# Fitting a nanobody to the helical face of a STAS/SEC14 protein

An arginine sits among leucines on the surface of our target, a positive charge beside an oily patch. The helix that carries it also presents two histidines, a phenylalanine, a tyrosine and a lysine. The target is a STAS/SEC14 domain-containing protein from a Verrucomicrobiota bacterium, possibly just one domain of it, and the binder is a nanobody of 118 residues.

Target sequence: MEILPDIQFHEDLHLIVWKPRGILDEAAVNKILADLVRREATAAKPFNRFCDLSAVESFHLTFKYVFHLALHRRLSYAGREPVKSAFYVTHPEAAHIVKIHALLTDFSPLDVKMFEERKAAAKWLGVPVESLTMP

Starting nanobody: QVQLQESGGGLVQAGGSLRLSCAASAAGVFNYYTGWYRQAPGKERAAAAAAIDPDNTYAADSVKGRFTISRDNAKNTVYLQMNSLKPEDTAVYYCAAVVVTGGVTDYWGQGTQVTVSS

Modelled complex:
Amino acid sequence: MEILPDIQFHEDLHLIVWKPRGILDEAAVNKILADLVRREATAAKPFNRFCDLSAVESFHLTFKYVFHLALHRRLSYAGREPVKSAFYVTHPEAAHIVKIHALLTDFSPLDVKMFEERKAAAKWLGVPVESLTMP
Amino acid sequence: QVQLQESGGGLVQAGGSLRLSCAASAAGVFNYYTGWYRQAPGKERAAAAAAIDPDNTYAADSVKGRFTISRDNAKNTVYLQMNSLKPEDTAVYYCAAVVVTGGVTDYWGQGTQVTVSS
Repeated sequence: MEILPDIQFHEDLHLIVWKPRGILDEAAVNKILADLVRREATAAKPFNRFCDLSAVESFHLTFKYVFHLALHRRLSYAGREPVKSAFYVTHPEAAHIVKIHALLTDFSPLDVKMFEERKAAAKWLGVPVESLTMP
Repeated sequence: QVQLQESGGGLVQAGGSLRLSCAASAAGVFNYYTGWYRQAPGKERAAAAAAIDPDNTYAADSVKGRFTISRDNAKNTVYLQMNSLKPEDTAVYYCAAVVVTGGVTDYWGQGTQVTVSS
């Protein structure tokens, strides 16, 4: 298992778990997406994502950034195999951001869903709920 | 139905320049997100350059400083200015747009071949 400060990679489950903490800004989002692109360039199969937003204290993401990022990613995955992105959300601000992302990627290979319980996300992803836990 | 049509591809010597054009059959197609994507032989299609509005453009690291996206709203056309071309820029170049009006709709052109010879 490869360990980064807030990322866990489960190759046997084709799953990336991300749990950002503190301030979630454009730099943090760009970093995880660059890492994902790098990993997917050499992988036989794309990775599903579980993003735990429960430890984020504040969101420094503009609507313009979220809008542009979603559309860029939508076109970048065109014609590729579908991937699931599960977001675990406990704050109204996080819910708003995830809803915008989900709407702009609807009917694309990026299947984005929001969950209030880790168990429901695990069921949807087809993985053990224990695999979604970060320290 | 909206159509995107690329033109301006062809054969060019390394170090040369080309300008690709992408004309849309309707106004407003390039108002939200537009980009140029390229696919080299045996590789996945990847973004080369993109624009959301005149002040916010993206270029892939491999073409940064060499490729510039622009648009002419009066002609419903986007351009890709490609300077200092290298053999590794050889690919089919596709124009794409996303329109956000009540829903989200993707449009893709048919592609234009760019070949850069040594």

All structures and binding effects here are computed, and none has been tested at the bench. Each round mutates the best design so far, called the parent. Residues are numbered sequentially along each chain, without an antibody numbering scheme, and CDR1, CDR2 and CDR3 are the nanobody's variable loops.

## Round 1: Positions 33, 52 and 104

Mutating Tyr33 to Val, Ile52 to Val and Val104 to Tyr leaves the nanobody's predicted hold on the target far looser than the parent's.

In the parent, Tyr33 of CDR1 lies against the target's Leu71, His72 and Leu75 and hydrogen-bonds to that histidine. Ile52 of CDR2 meets target His68, while Val104 of CDR3 meets target Arg74 and Leu104. The new valines may fall short, and the new tyrosine may crowd its neighbors, but the variant cannot be placed reliably enough to tell. The starting design stays.

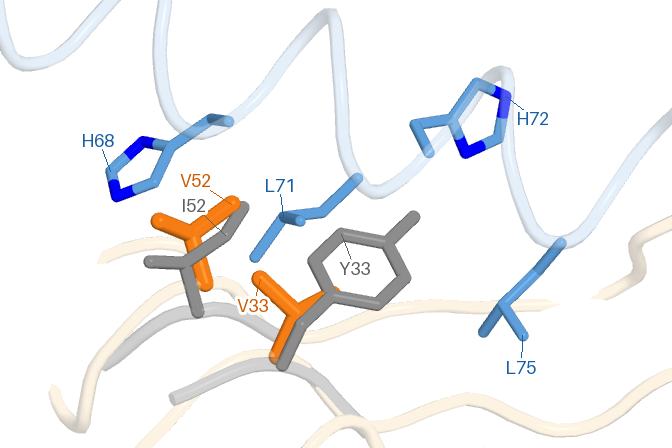
Tyr33 to Val and Ile52 to Val, overlaid on the parent's pose, with old side chains in gray, new ones in orange and target His68, Leu71, His72 and Leu75 in blue. The close-ups each come from a single predicted structure, whose polar contacts are dashed; the text counts only contacts that most of the models share.

## Round 2: Positions 56, 58 and 106

The combination of Asn56 to Leu, Tyr58 to Arg and Asp106 to Leu severely compromises predicted affinity.

The parent's Asp106, in CDR3, forms a salt bridge with target Arg74, which leucine cannot do. In CDR2, Tyr58 rests on target His72 and Asn56 only grazes target Lys64. Losing a charge pair and an aromatic contact together is a plausible cause, though no dependable bound arrangement emerges. All three mutations are dropped.

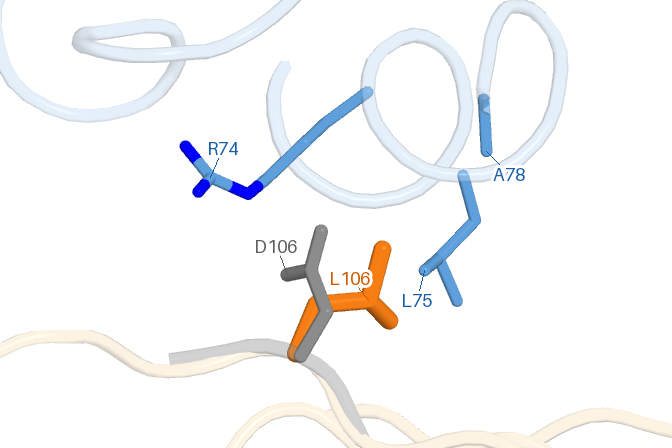
Asp106 to Leu, overlaid on the parent's pose beside target Arg74, Leu75 and Ala78.

## Round 3: Position 56

Changing Asn56 to Tyr is predicted to improve binding relative to the parent.

Where asparagine hardly reaches the target, tyrosine lies against its Lys64, Tyr65 and His68 and hydrogen-bonds to its Glu26. The nanobody's neighboring Asp55 also gains a salt bridge to Lys64. A broad ring with a polar tip seems well suited to this mix of aromatic and charged residues. This variant becomes the parent.

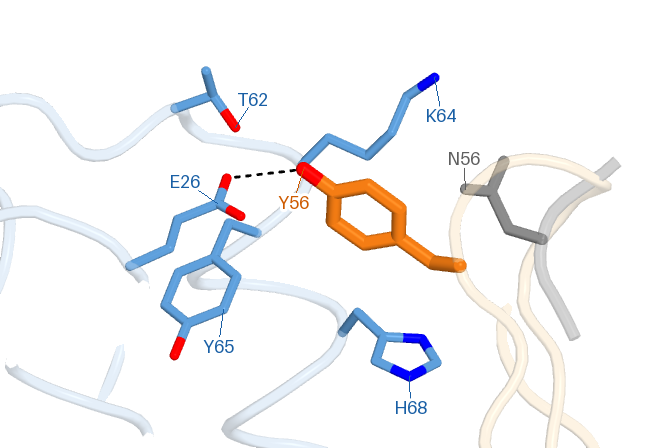
Asn56 to Tyr among target Glu26, Thr62, Lys64, Tyr65 and His68.

## Round 4: Position 103

The modeled complex suggests that Gly103 to Arg does not appreciably change binding.

This CDR3 glycine has no consistent contact with the target, and even the long arginine only brushes target Phe107, probably too lightly to matter. The parent keeps its glycine.

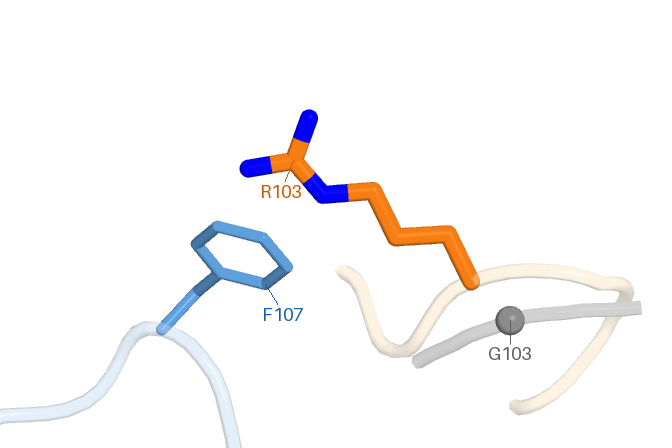
Gly103 to Arg near target Phe107.

## Round 5: Positions 32, 52 and 103

By the model's reckoning, a variant with Tyr32 to Phe, Ile52 to Phe and Gly103 to Arg is about as good a binder as the parent.

The ring at CDR1 position 32 meets target Phe67 with or without its hydroxyl. Phe52 keeps isoleucine's contacts with target Phe67 and His68 and adds Lys64, while Arg103 again skims target Phe107. The nanobody's Val98 also reaches target Arg74. These extra contacts bring no evident gain, and the parent stands.

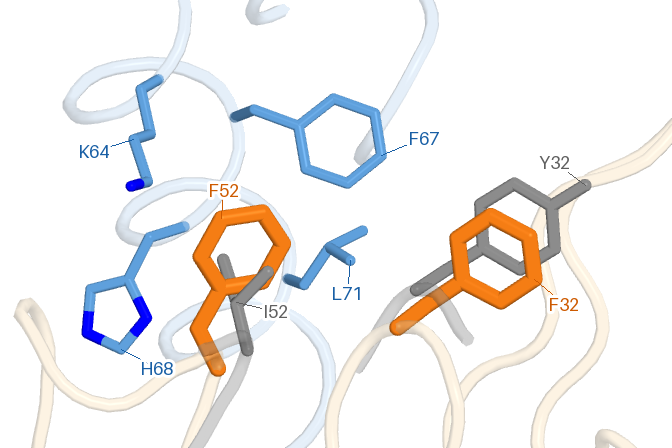
Ile52 to Phe and Tyr32 to Phe with target Lys64, Phe67, His68 and Leu71.

## Round 6: Positions 32, 52 and 104

With Tyr32 to Phe, Ile52 to Phe and Val104 to Ile, predicted binding improves.

Phe52 again spans target Lys64, Phe67 and His68, while Phe32 only grazes target Phe67 and Leu71. Ile104 keeps valine's partners, target Arg74 and Leu104, and the nanobody's Tyr56 now also rests against target Glu26.

The comparison with round 5 points toward isoleucine, whose extra carbon may fill the space more snugly. It is never tested alone, however, and may depend on the phenylalanines. All three mutations join Tyr56 in the new parent.

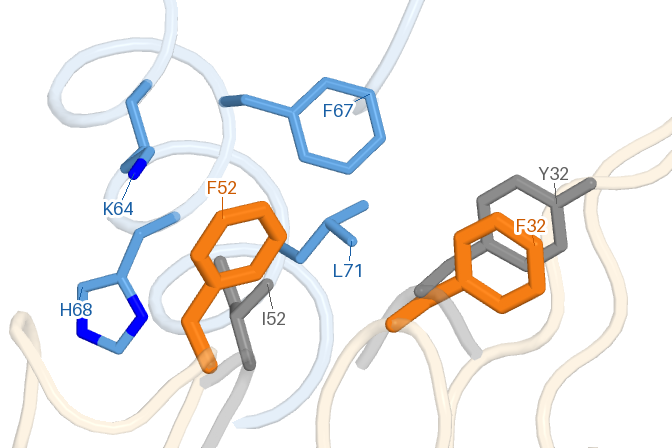
Ile52 to Phe and Tyr32 to Phe beside target Lys64, Phe67, His68 and Leu71.

## Round 7: Positions 52, 53 and 98

Mutating Phe52 to Gln, Asp53 to Trp and Val98 to Trp leaves the computed grip much looser.

CDR2 gives up both the Phe52 ring and the salt bridge from Asp53 to target Lys64. In CDR3, Val98 already sits against target Leu71, Arg74 and Leu75, so tryptophan may have too little room. Without a trustworthy model of the bound variant, these causes cannot be separated. The parent is retained.

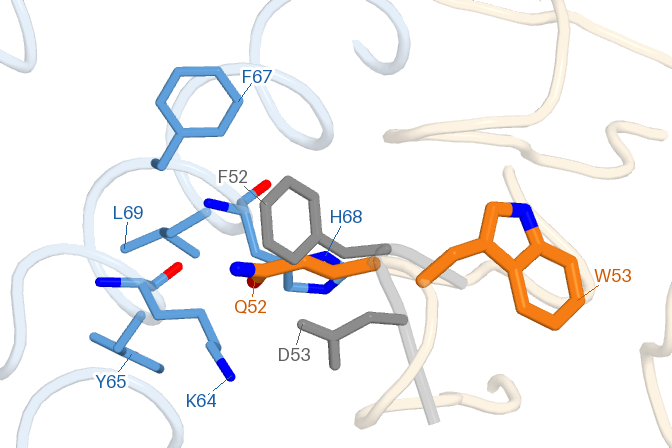
Phe52 to Gln and Asp53 to Trp, overlaid on the parent's pose near target Lys64, Tyr65, Phe67 and His68.

## Round 8: Position 100

The Val100 to Phe mutation compromises predicted affinity.

This CDR3 valine touches target Phe67 and Leu71. Phenylalanine keeps both and adds target Leu104, but over in CDR2, Tyr56 loses its packing against target Glu26. The larger ring may nudge the nanobody out of position, so that a local gain costs fit elsewhere. Valine stays.

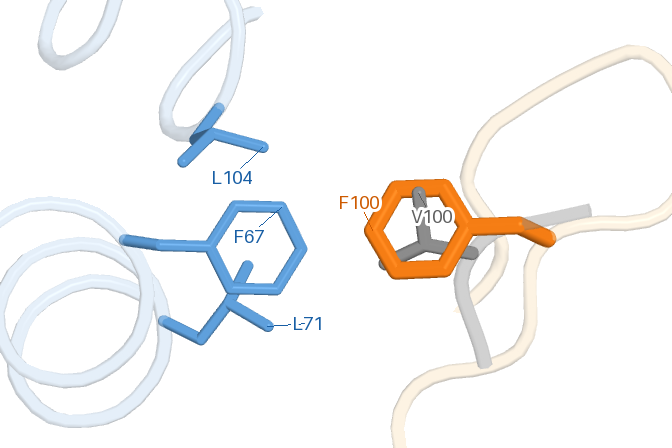
Val100 to Phe with target Phe67, Leu71 and Leu104.

## Round 9: Positions 32, 52 and 104

Together, Phe32 to Ile, Phe52 to Ile and Ile104 to Arg are expected to reduce binding sharply.

Arg104 makes attractive contacts with the target: a salt bridge to its Asp106, a hydrogen bond to its Leu103 backbone, and packing against its Leu103 and Leu104. But it also brings a positive charge close to target Arg74, and repulsion may offset those gains.

Although Ile32 meets target Phe67, Ile52 retains only target His68. The nanobody's Tyr56 and Val100 also lose target Glu26 and Phe67, respectively, so the damage may have several sources. Nothing is carried forward.

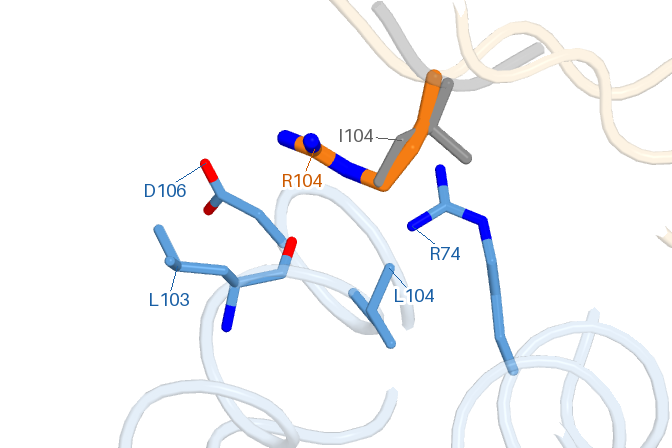
Ile104 to Arg with the target's Arg74, Leu103, Leu104 and Asp106.

## Round 10: Positions 55, 56 and 104

The modeled complex suggests that Asp55 to Tyr, Tyr56 to Phe and Ile104 to Pro loosen binding.

Tyr55 trades the salt bridge to target Lys64 for a glancing touch. In this parent, Tyr56 hydrogen-bonds to both Glu26 and Thr62 of the target. Phenylalanine, lacking the hydroxyl, makes neither bond and holds only target Tyr65 and His68. Pro104 keeps isoleucine's partners, which makes the CDR2 losses the likelier explanation, though none is isolated. The parent is unchanged.

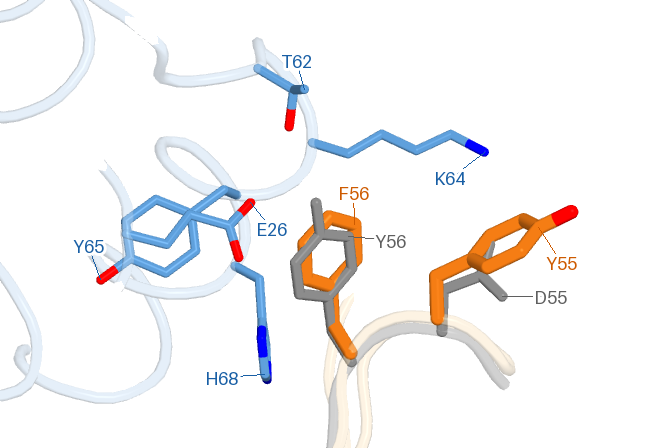
Tyr56 to Phe and Asp55 to Tyr among target Glu26, Thr62, Lys64, Tyr65 and His68.

## Round 11: Positions 33, 100 and 106

By the model's reckoning, Tyr33 to Arg, Val100 to Ile and Asp106 to Glu make a far weaker binder than the parent.

The variant finds no convincing placement, so its contacts are unknown. The most drastic change is at position 33, where a charge replaces a ring lying against target Leu71 and Leu75. Those oily neighbors would probably suit arginine poorly, but added bulk at the two CDR3 positions could contribute too. The variant is set aside.

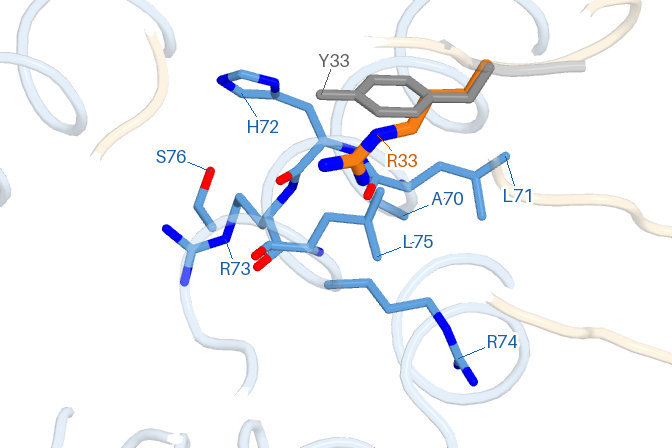
Tyr33 to Arg, overlaid on the parent's pose along the target helix from Ala70 to Ser76.

## Round 12: Positions 32, 33 and 106

With Phe32 to Trp, Tyr33 to Leu and Asp106 to Glu, computed binding weakens.

Trp32 settles against target Phe67, and Glu106 preserves the salt bridge to target Arg74. Leu33 still meets target Leu71 and His72, but loses His68, Leu75 and the hydrogen bond to His72. That smaller footprint may outweigh new links elsewhere: a hydrogen bond from nanobody Arg45 to the backbone of target Ala78, and a salt bridge from nanobody Asp61 to target Arg38. The parent stays.

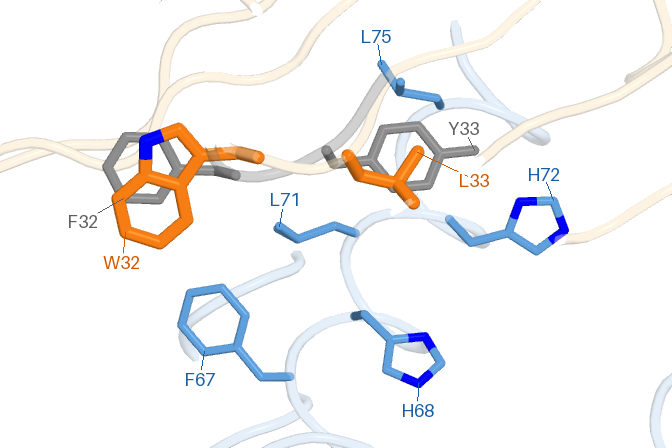
Tyr33 to Leu and Phe32 to Trp with target Phe67, His68, Leu71, His72 and Leu75.

## Round 13: Position 56

Mutating Tyr56 to Glu leaves the modeled hold on the target looser.

Of all the tyrosine's partners, glutamate keeps only target Lys64. It has no ring to lay against target Tyr65 and His68, and its charge may be unwelcome near target Glu26.

The effects spread through the nanobody. Asp53 loses its salt bridge, Arg45 loses a backbone hydrogen bond with target Arg80, and Tyr33 moves its hydrogen bond from target His72 to His68. New packing by the nanobody's Phe32 and Tyr58 apparently cannot compensate. Tyrosine is kept.

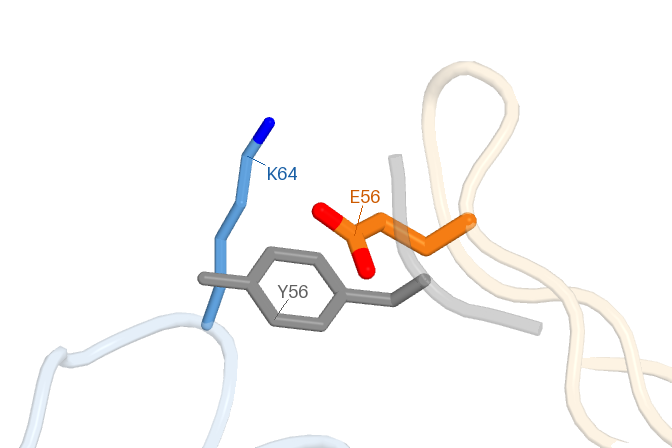
Tyr56 to Glu near target Lys64, with the parent overlaid on the variant's pose.

## Round 14: Positions 52, 56 and 106

The combination of Phe52 to Tyr, Tyr56 to Asp and Asp106 to Asn greatly compromises predicted affinity.

Tyr52 holds only target His68, and the short Asp56 scarcely reaches target Lys64 and His68. Neutral Asn106 still meets target Leu75, but offers Arg74 a hydrogen bond in place of a salt bridge. The nanobody's Tyr33 and Val100 also lose some packing, although its Arg45 gains a bond to the backbone of target Ala78. Weakening both ends of the site at once may explain the size of the drop. The mutations are discarded.

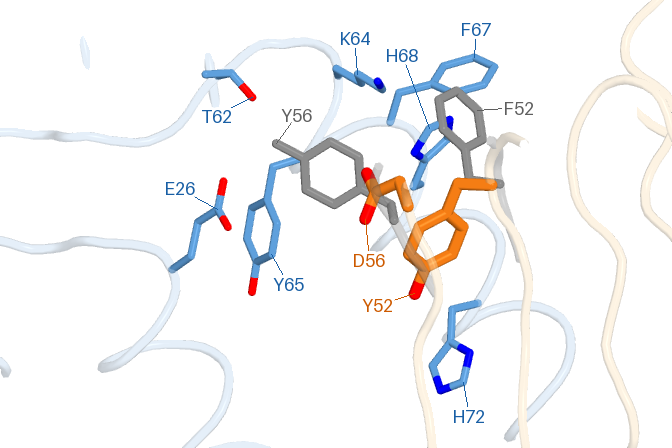
Tyr56 to Asp and Phe52 to Tyr among target Glu26, Thr62, Lys64, Tyr65, Phe67, His68 and His72.

## Round 15: Position 28

Changing Gly28 to Lys does essentially nothing to predicted binding.

Neither residue at this CDR1 position makes lasting contact with the target, so the new charge seems to have little to act on. The parent keeps its glycine.

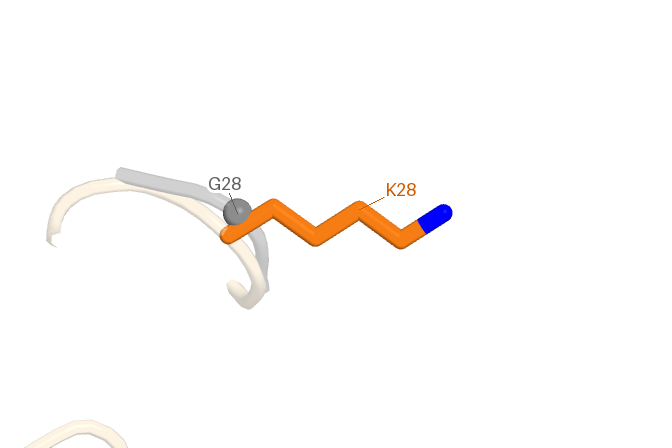
Gly28 to Lys, with no target residue close enough to be drawn.

## Round 16: Positions 33, 53 and 55

The modeled complex suggests that Tyr33 to Phe, Asp53 to Lys and Asp55 to Leu loosen binding drastically.

Phe33 keeps the tyrosine's packing but loses the hydrogen bond to target His72. Both salt bridges to target Lys64 vanish: Lys53 finds no stable partner, and Leu55 only skims that lysine. The nanobody's Val100 also lifts away from target Phe67 and Leu71. Gains elsewhere, including a salt bridge from framework Glu44 to target Arg80, appear too small to make up the difference. The parent stands.

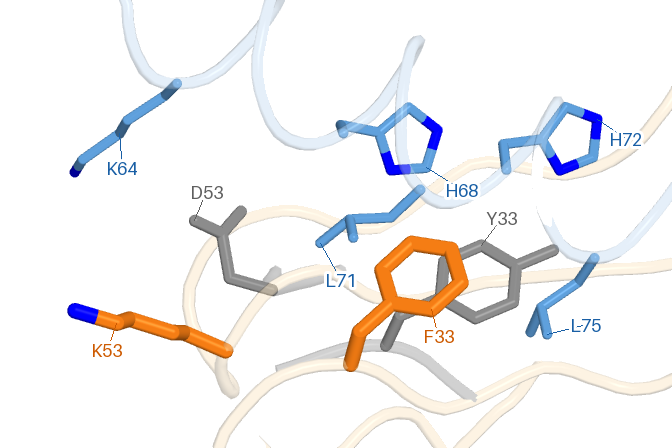
Tyr33 to Phe and Asp53 to Lys with target Lys64, His68, Leu71, His72 and Leu75.

## Round 17: Position 53

By the model's reckoning, the Asp53 to Tyr variant is a weaker binder than the parent.

The salt bridge to target Lys64 disappears, and tyrosine makes no consistent contact in return. Nearby, Phe52 loses target His68 and Tyr56 loses target Glu26, even as the nanobody's Phe32 and Tyr58 gain some packing. This single mutation suggests that the aspartate helps seat the rest of CDR2. It is retained.

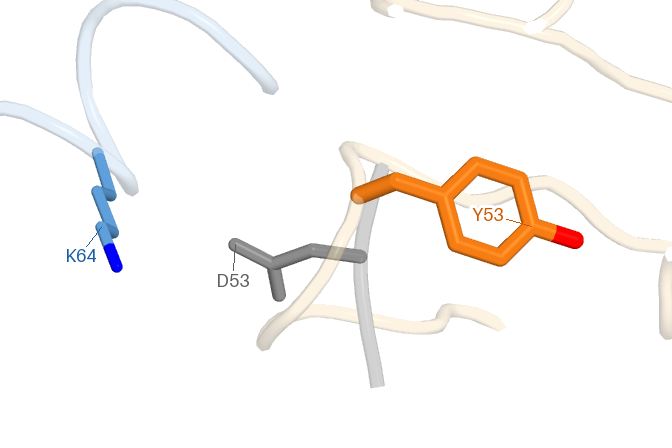
Asp53 to Tyr near target Lys64.

## The best design and what this target wants

The best design is the one from round 6, carrying Tyr32 to Phe, Ile52 to Phe, Asn56 to Tyr and Val104 to Ile. It is predicted to bind far better than the starting nanobody, and its interface is modeled with moderate confidence.

Final nanobody: QVQLQESGGGLVQAGGSLRLSCAASAAGVFNFYTGWYRQAPGKERAAAAAAFDPDYTYAADSVKGRFTISRDNAKNTVYLQMNSLKPEDTAVYYCAAVVVTGGITDYWGQGTQVTVSS

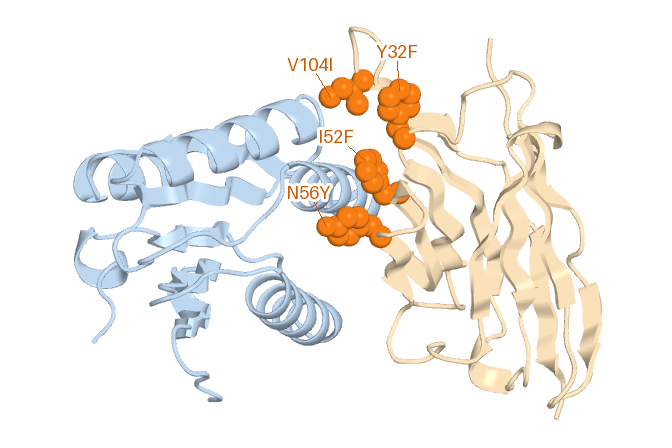
The final complex, with the target in pale blue, the nanobody in pale orange and side chains that differ from the start as orange spheres.

The predictions favor acids facing both ends of the site: Asp53 and Asp55 toward target Lys64, and Asp106 toward target Arg74. Only Asp53 is tested alone. They also favor tyrosines that both pack and hydrogen-bond. Tyr56, reaching target Glu26 and Thr62, has the clearest support, while the case for Tyr33 at target His72 rests on combined mutations.

The remaining surface appears to suit hydrophobic side chains of matching size: Phe52 against target Phe67 and His68, and compact Val98, Val100 and Ile104 around the target's leucines. Framework Tyr37 and Trp108, never mutated, cover target Leu75.

The models argue against an acid at nanobody position 56, a bulky ring at 100 and loss of the acid at 53. More tentatively, they discourage a positive charge at 104, beside target Arg74. Above all, they favor keeping the CDR2 contacts around target Lys64 and Glu26 intact when reaching for anything new.